# A helical minibinder against a bacterial helix-turn-helix protein

The binder covered two patches on its target, a bacterial helix-turn-helix domain-containing protein. One was a helix face bearing a tyrosine, leucines and a glutamate. The other combined a phenylalanine with serines and nonpolar side chains, and basic residues bordered both.

Target sequence: MQPTTSHPTAASGSSSVRQQKGNPIWVEQCQYPAGEANCFDRDTHTIFLSLAARPVRLLQIHDGKVYQGLYRKGDISIAPANQPLFARWESDDHYLQMGLAAGFVDHVARETLNQTVNSLEIVPSFQIRDAQIESIGYLLLAELQAHVGSQLYLESLANVLAVHLLRQYMAAPVHLPVYQGGLAQPQLGQVLEYMHAHLEQDIKLADLATLLDMSQFHFSHLFKQSLGISPYQYLLQQRIERAKQLLKQTDRAIMEIALMCGFNSHSHLSKQFRQLTGQTPRAYRNGA

Starting binder, 85 residues: SKKEKKKIKKALKIHKKAIQLKGQAFQELQKGNIKKAKKLLKASKKAFKELLKVAPEMKLVVESMLISIEDDEQDVADFEEKLNN

Here is the predicted structure of the unmutated complex.
Amino acid sequence: MQPTTSHPTAASGSSSVRQQKGNPIWVEQCQYPAGEANCFDRDTHTIFLSLAARPVRLLQIHDGKVYQGLYRKGDISIAPANQPLFARWESDDHYLQMGLAAGFVDHVARETLNQTVNSLEIVPSFQIRDAQIESIGYLLLAELQAHVGSQLYLESLANVLAVHLLRQYMAAPVHLPVYQGGLAQPQLGQVLEYMHAHLEQDIKLADLATLLDMSQFHFSHLFKQSLGISPYQYLLQQRIERAKQLLKQTDRAIMEIALMCGFNSHSHLSKQFRQLTGQTPRAYRNGA
Amino acid sequence: SKKEKKKIKKALKIHKKAIQLKGQAFQELQKGNIKKAKKLLKASKKAFKELLKVAPEMKLVVESMLISIEDDEQDVADFEEKLNN
């Protein structure tokens, strides 16, 4: 059973490749221009695997909560059956959509866990990394692209995927949501506010990570998932924007502006300014 | 054939190991264990390259997983890069 989705754009300029109806699992390769959709399927758990070559800003709303991040190839979202999802993507998106029949998952649970699975208990997840789901997705994509739909092979992959969901993504009484995408909006706001308030100072990655009570790698990873660039690249961009304003709004010497924006020297500002804007600070000040 | 079944069994074993190594690497990255994670990522890449030799028909899967591993490696490199002053 294929899931029902709605797409706000009337026609896609992209291609879509589909599997045959009737399997416990189905797969579709989707390409759409920027848009939004309301997604609901009572009987199908849906897994989205990003195939995007360039990050795509995706906003998802589920159960009143907002999830936003820059999705890149390998990022995964899980939308359980019978749970509404709103999605908005801000640029051309490319992803694999994998539908797994909820009744099939329930059957697998009875066979492997000797328990009745409440299918409402699969945990939604947004912008996660899961090597097993990722690998299964690429196997399904390969099958789809070869236009081969071996029923036994698809059923085998469906069983593996179902067992994996039941082991890793069930909301049992003792389980909490395990996976989240980039920085949550309050965390992102807190970090950006800190960076802007200390723009001309030496900002250490450790200070930003400590602000959010996480390891430096975990912070840097989540920040990049949220904004698509590293914390220090973001800082550099913000320093250059401040320099642009000072160049246009004041007669201050370029060396003075460099120090006011947290650069070490005239040369340091000029090199970074040229790399980011294509012009020297003097040219920028004098041009249009 | 018995030869083909043996090849398939070998490919499945390598594939499972390659996935496990990648997953373990990500877990170590979240803990901040960067050196261990780099070793695991390198081992996972090696396993996927070996998988391709045994099962050339898995080229799409292998190449896609290698890209994903390279993204993880870039995240590590970005983390190790100093802030510009």

All structures and outcomes here were computed rather than measured, so they are plausible but untested.

At the start, binder helices 1 and 3 lay against both patches, around target Y138 and target F217. Each step was made on the working design, the best variant so far, and compared with it. Residues belong to the binder unless marked as the target's.

## Contacts around target F217, Y138 and E134

Step 1 paired L29V in helix 1 with N84M in helix 3 and was predicted to bind worse. L29 had rested on target F217, while N84 had no lasting partner. The variant could not be placed reliably, and neither substitution could be singled out.

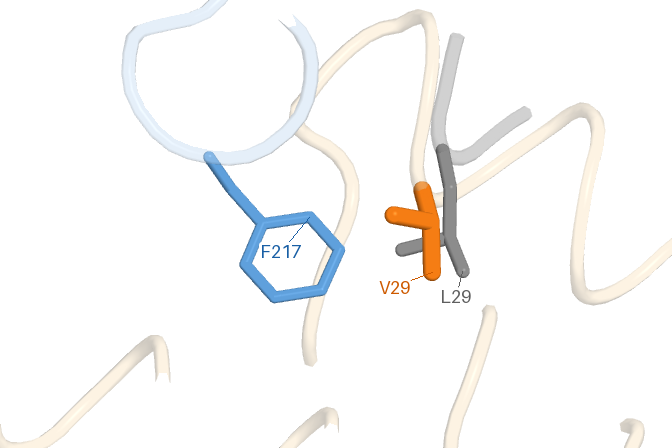
L29V beside target F217, with the old side chain gray, the new one orange and target residues blue. Here and below, any dashes link polar atoms that lie close in one sampled model; the description keeps to bonds found in a majority of the models.

Step 2, L29A with S64V in helix 3, was inferior by the score. The original residues had touched target F217 and Y138, respectively, but the variant's position was uncertain. Shortening residue 29 may have mattered in both steps, although it was never tested alone.

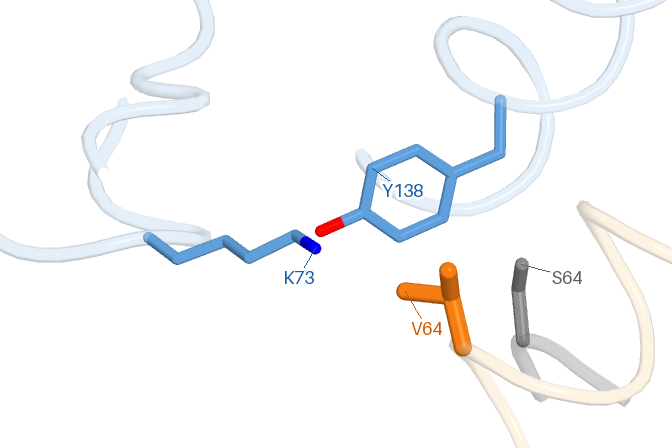
S64V with target K73 and Y138.

With S68N in helix 3, step 3 was predicted to bind more weakly. S68 had hydrogen-bonded to target R129 and E134, and no dependable binding mode remained. The longer amide probably fitted poorly where a small hydroxyl had served.

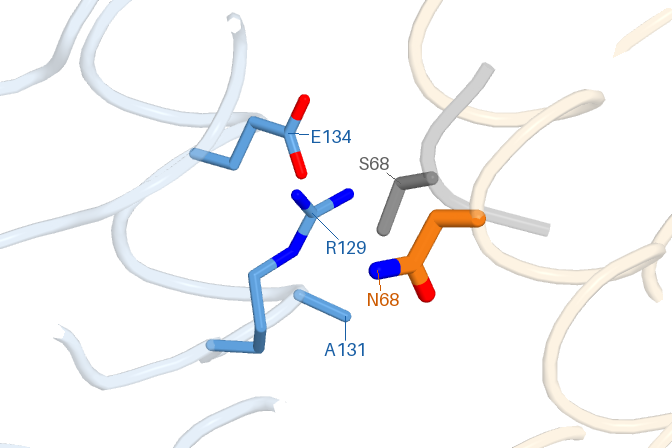
S68N with target R129, A131 and E134.

## The end of binder helix 3

Step 4, E81D, left predicted binding about the same. Neither acid engaged the target steadily, and a lost contact between V76 and target F217 apparently mattered little. E81 stayed.

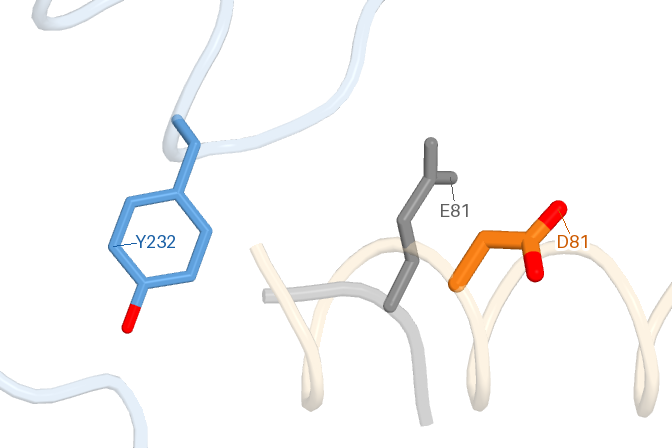
E81D near target Y232.

Step 5, K82D, was predicted to bind far more tightly and became the working design. The lysine had only grazed target Y232. The aspartate nestled against target L205 and P231 and hydrogen-bonded to target S220, S230 and the backbone of Y232. A short carboxylate seems well suited to this cluster of hydroxyl and backbone donors.

Other contacts shifted too. F26 and Q30 replaced I34 and V76 against target F217, F26 left target R129, and L83 reached target L205.

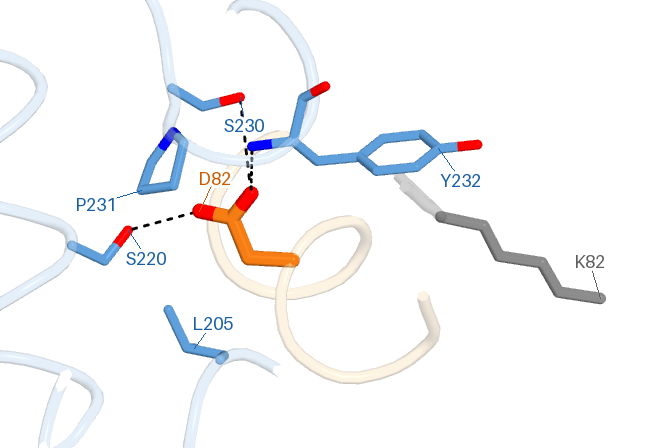
K82D, with the old binder laid onto the new pose, among target L205, S220, S230, P231 and Y232.

## The target S135 face and the S230 site

In step 6, M65L in helix 3, the modelled interface deteriorated. Both side chains lay against target E134, S135 and Y138, so the contacts did not explain the difference. Flexible, unbranched methionine may follow this surface more closely.

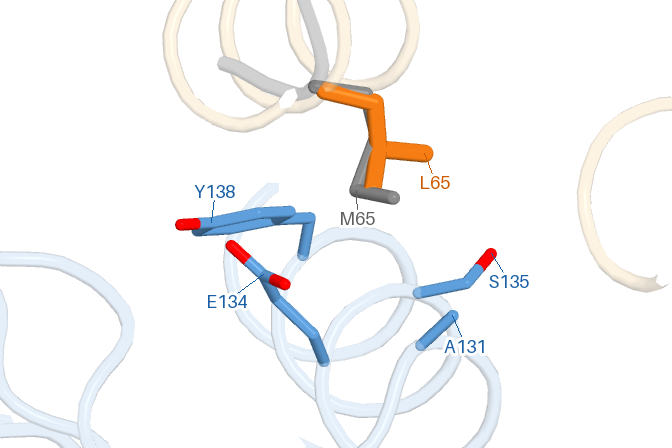
M65L with target A131, E134, S135 and Y138.

Step 7 combined I19Q in helix 1 with D82W and was predicted to bind far worse. I19 had covered target A131, Q132 and S135, and D82 had held the site around target S230. The model found no convincing placement. Tryptophan cannot accept hydrogen bonds as aspartate does, and glutamine makes a nonpolar contact polar, so either could have been responsible.

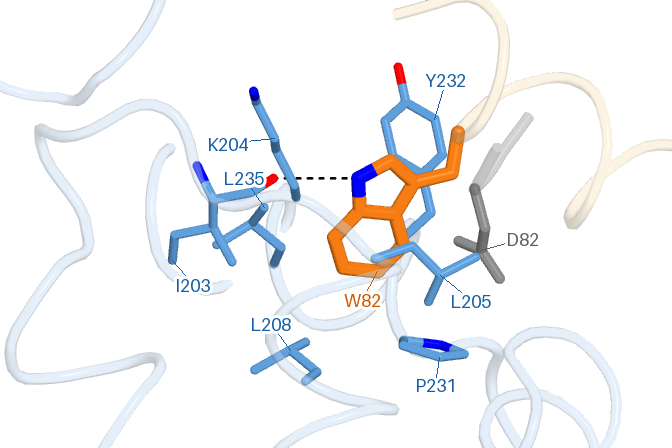
D82W with target residues including I203, L205, P231 and Y232.

M65Q, in step 8, was inferior by the score. Glutamine kept methionine's contact with target Y138 but lost those with target E134 and S135. Elsewhere, I19 came away from target Q132, and K22 no longer sat near the similarly charged target R129. The poorer packing presumably outweighed any relief from repulsion, and M65 stayed.

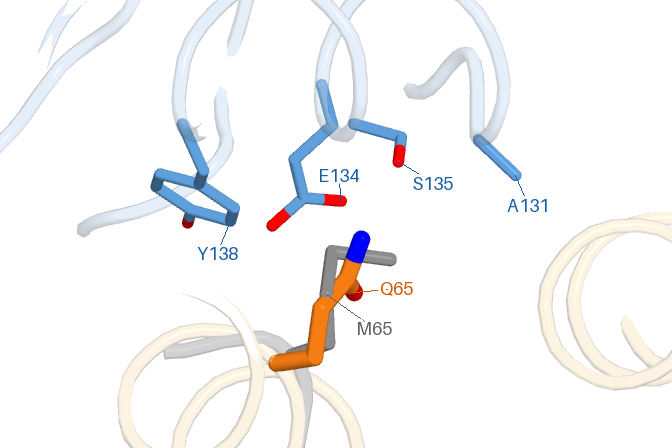
M65Q with target A131, E134, S135 and Y138.

## The patch from target F217 to Y232

Step 9, Q30K in helix 1, made no clear difference by the score. Lysine leaned on target F217 as glutamine had, probably through the methylene groups both possess, while L83 lost touch with target Q216. Q30 was retained.

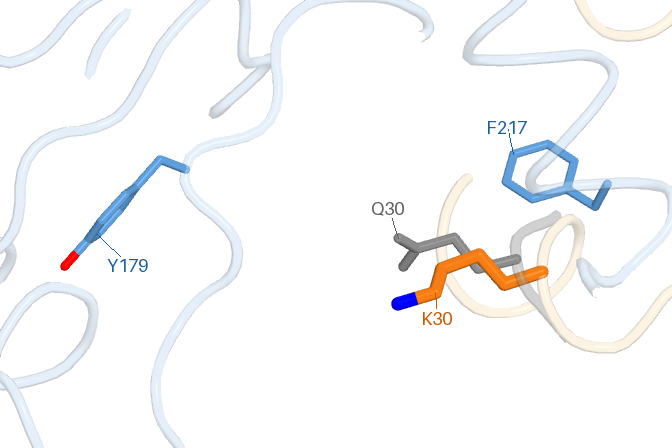
Q30K with target Y179 and F217.

Step 10, L29I, was predicted to bind about equally well and was not adopted. Isoleucine preserved the contact with target F217, although F26 slipped off that ring. A nonpolar side chain of leucine's size appeared sufficient, even with different branching.

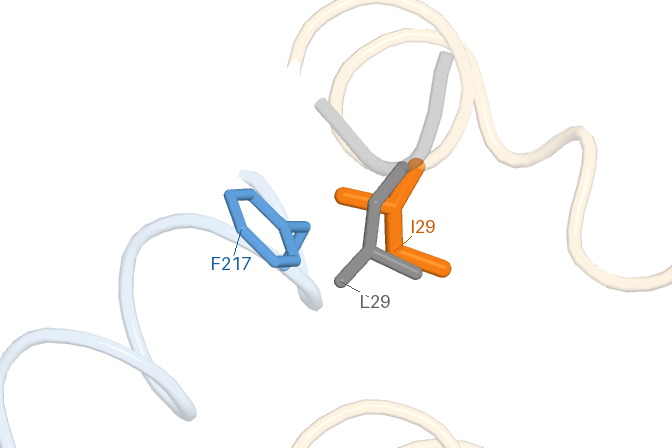
L29I beside target F217.

With D82E in step 11, the binder was predicted to bind more weakly. Glutamate still hydrogen-bonded to target S230 and the backbone of target Y232, and it packed against both. However, the bond to target S220 disappeared, as did L83's contact with target L205. Since the charge was unchanged, the extra methylene probably spoiled the geometry.

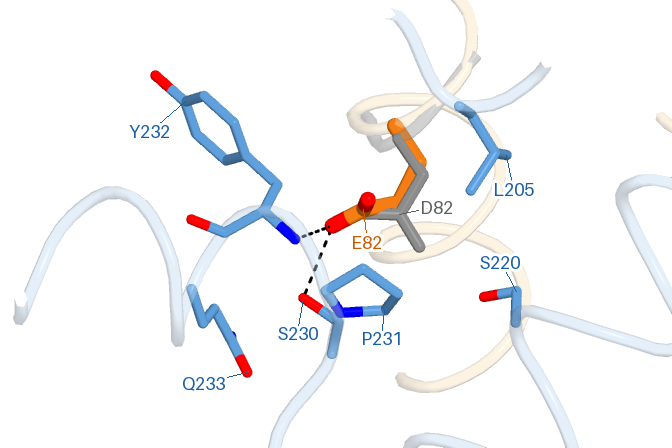
D82E among target L205, S220, S230, P231, Y232 and Q233.

## Target Y138 and the surface around target R129

Step 12 introduced S64L, and the modelled interface improved. Serine and leucine both touched target Y138, but leucine likely laid more nonpolar surface against the ring. L64 entered the working design.

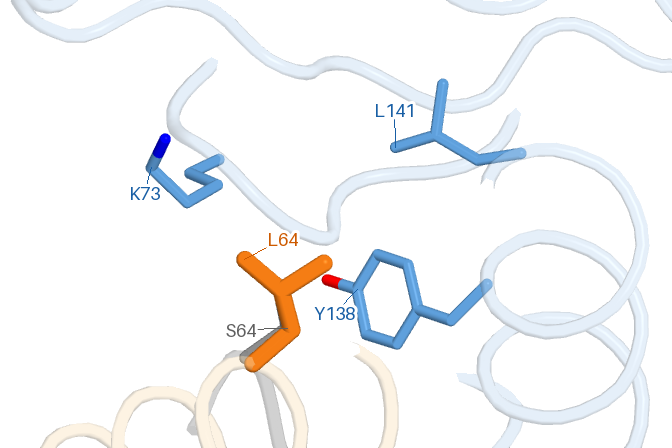
S64L with target K73, Y138 and L141.

Step 13, D72F in helix 3, was far inferior by the score. D72 had formed a salt bridge with target R129, and the variant had no trustworthy bound arrangement. A bulky, nonpolar ring may have been hard to accommodate in this polar region.

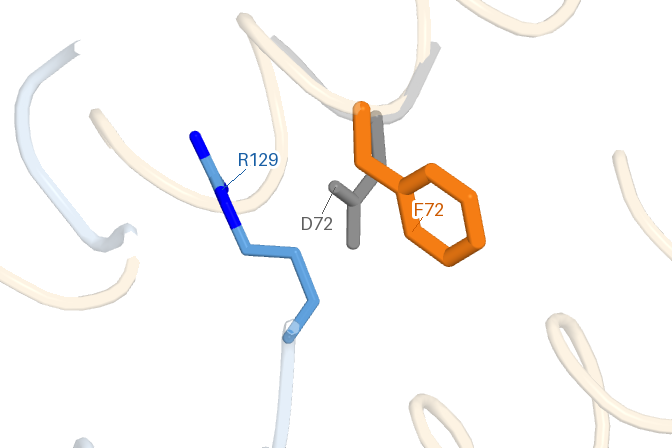
D72F near target R129, with the variant laid onto the earlier design's pose.

After F26T in helix 1, step 14 was about level in predicted binding. Phenylalanine had touched target F217, whereas threonine found no regular partner, suggesting that this contact contributed little. The working design kept F26.

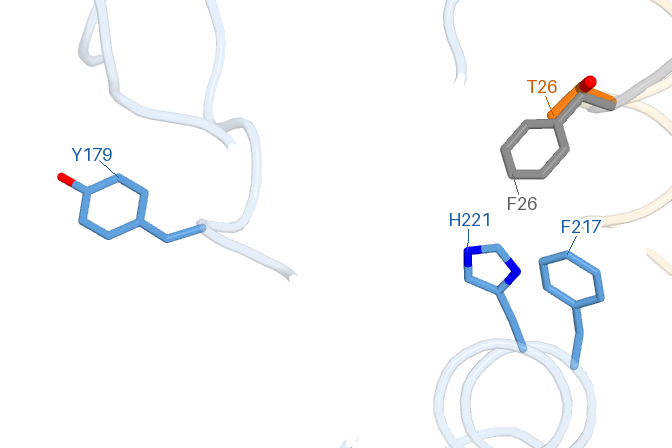
F26T with target Y179, F217 and H221.

Step 15, D72E, left predicted binding essentially unchanged and was set aside. Glutamate lost the salt bridge to target R129 and made no stable replacement. The setback with phenylalanine therefore probably reflected its bulk or lack of charge more than the loss of that particular bridge.

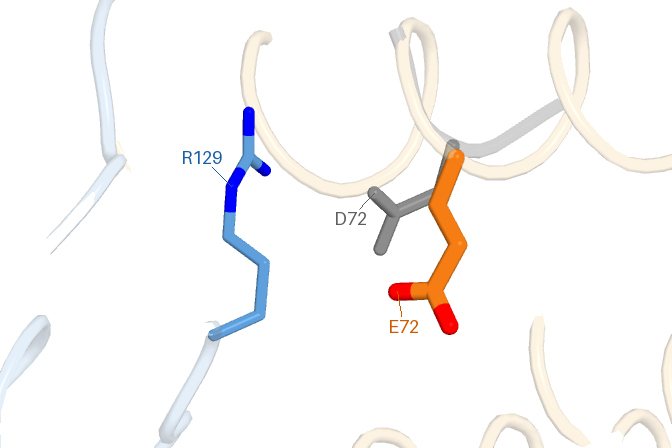
D72E near target R129.

Step 16 joined V61F and L64V in helix 3, and the modelled interface deteriorated sharply. Residue 61 still met target Y138 and L139, and residue 64 still met target Y138. However, L60 lost target A142 and M65 lost target E134. The larger ring may have propped the helices apart, or valine may have covered the tyrosine less well; the effects were not separated.

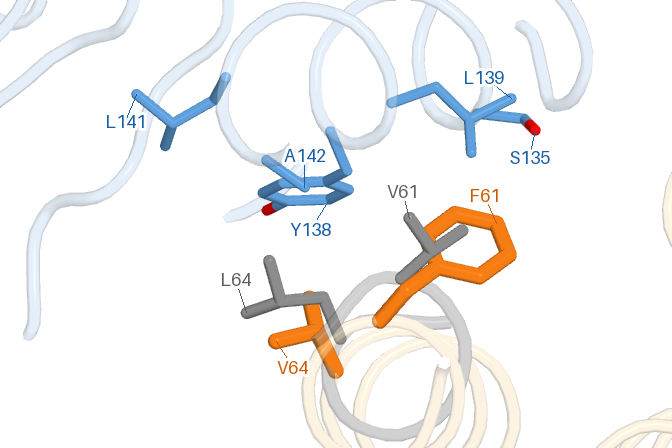
V61F and L64V with target S135, Y138, L139, L141 and A142.

Step 17, F26W in helix 1 with I67E in helix 3, was predicted to bind better, and both substitutions were kept. Where phenylalanine had touched target F217, tryptophan lay against target R129 and H221. I67 had lacked a steady partner, whereas E67 formed a salt bridge with target K73. A broad indole suits arginine and histidine neighbours, and an acid complements lysine, so either or both may have helped.

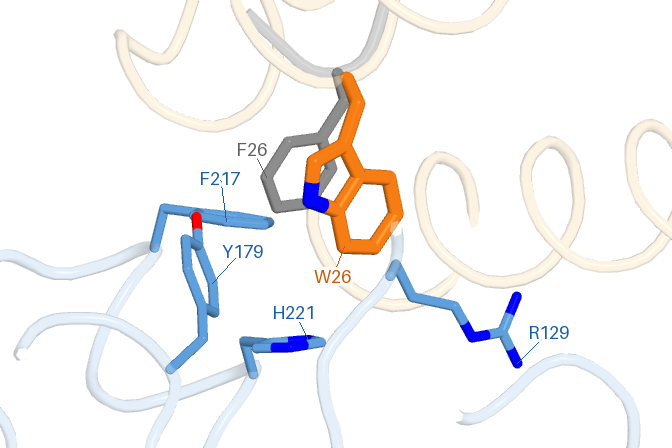
F26W with target R129, Y179, F217 and H221.

## The whole interface

The best variant in the series carried F26W, S64L, I67E and K82D. It was predicted to bind far better than the start, and its interface was modelled with confidence.

Final binder: SKKEKKKIKKALKIHKKAIQLKGQAWQELQKGNIKKAKKLLKASKKAFKELLKVAPEMKLVVELMLESIEDDEQDVADFEEDLNN

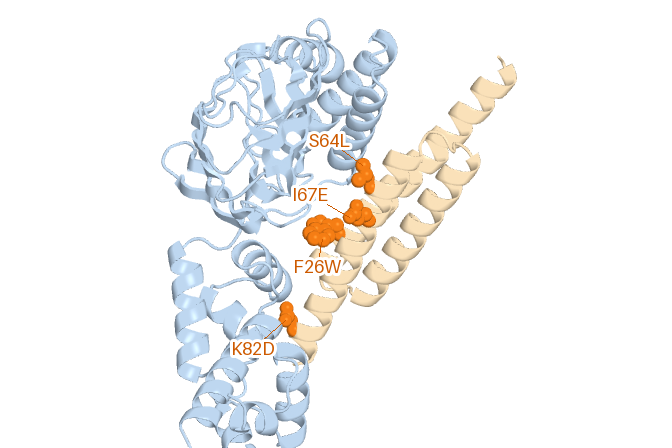
The final complex, with the target pale blue, the binder pale orange and side chains that differ from the start as orange spheres.

Most clearly, the predictions favored aspartate at binder position 82, within hydrogen-bonding reach of target S220, S230 and the backbone of Y232. Lysine and even glutamate were inferior there. Around target Y138 they favored leucine over serine at 64 and methionine over leucine or glutamine at 65, with a small serine at 68 facing target E134. Tryptophan at 26 and glutamate at 67 were favored as a pair.

The modelled interface also rested on nonpolar I19 and V61, with leucine or isoleucine at 29 against target F217. F79 on that same ring, and acidic D75 and D78 against target K224, contributed contacts but were never varied. Positions 30 and 81 tolerated the substitutions tried, and 72 accepted either acid.

The predictions argued against phenylalanine at 72 and asparagine at 68. On the weaker evidence of paired substitutions, they also discouraged a smaller residue at 29, glutamine at 19, valine at 64, and large aromatic rings at 61 or 82.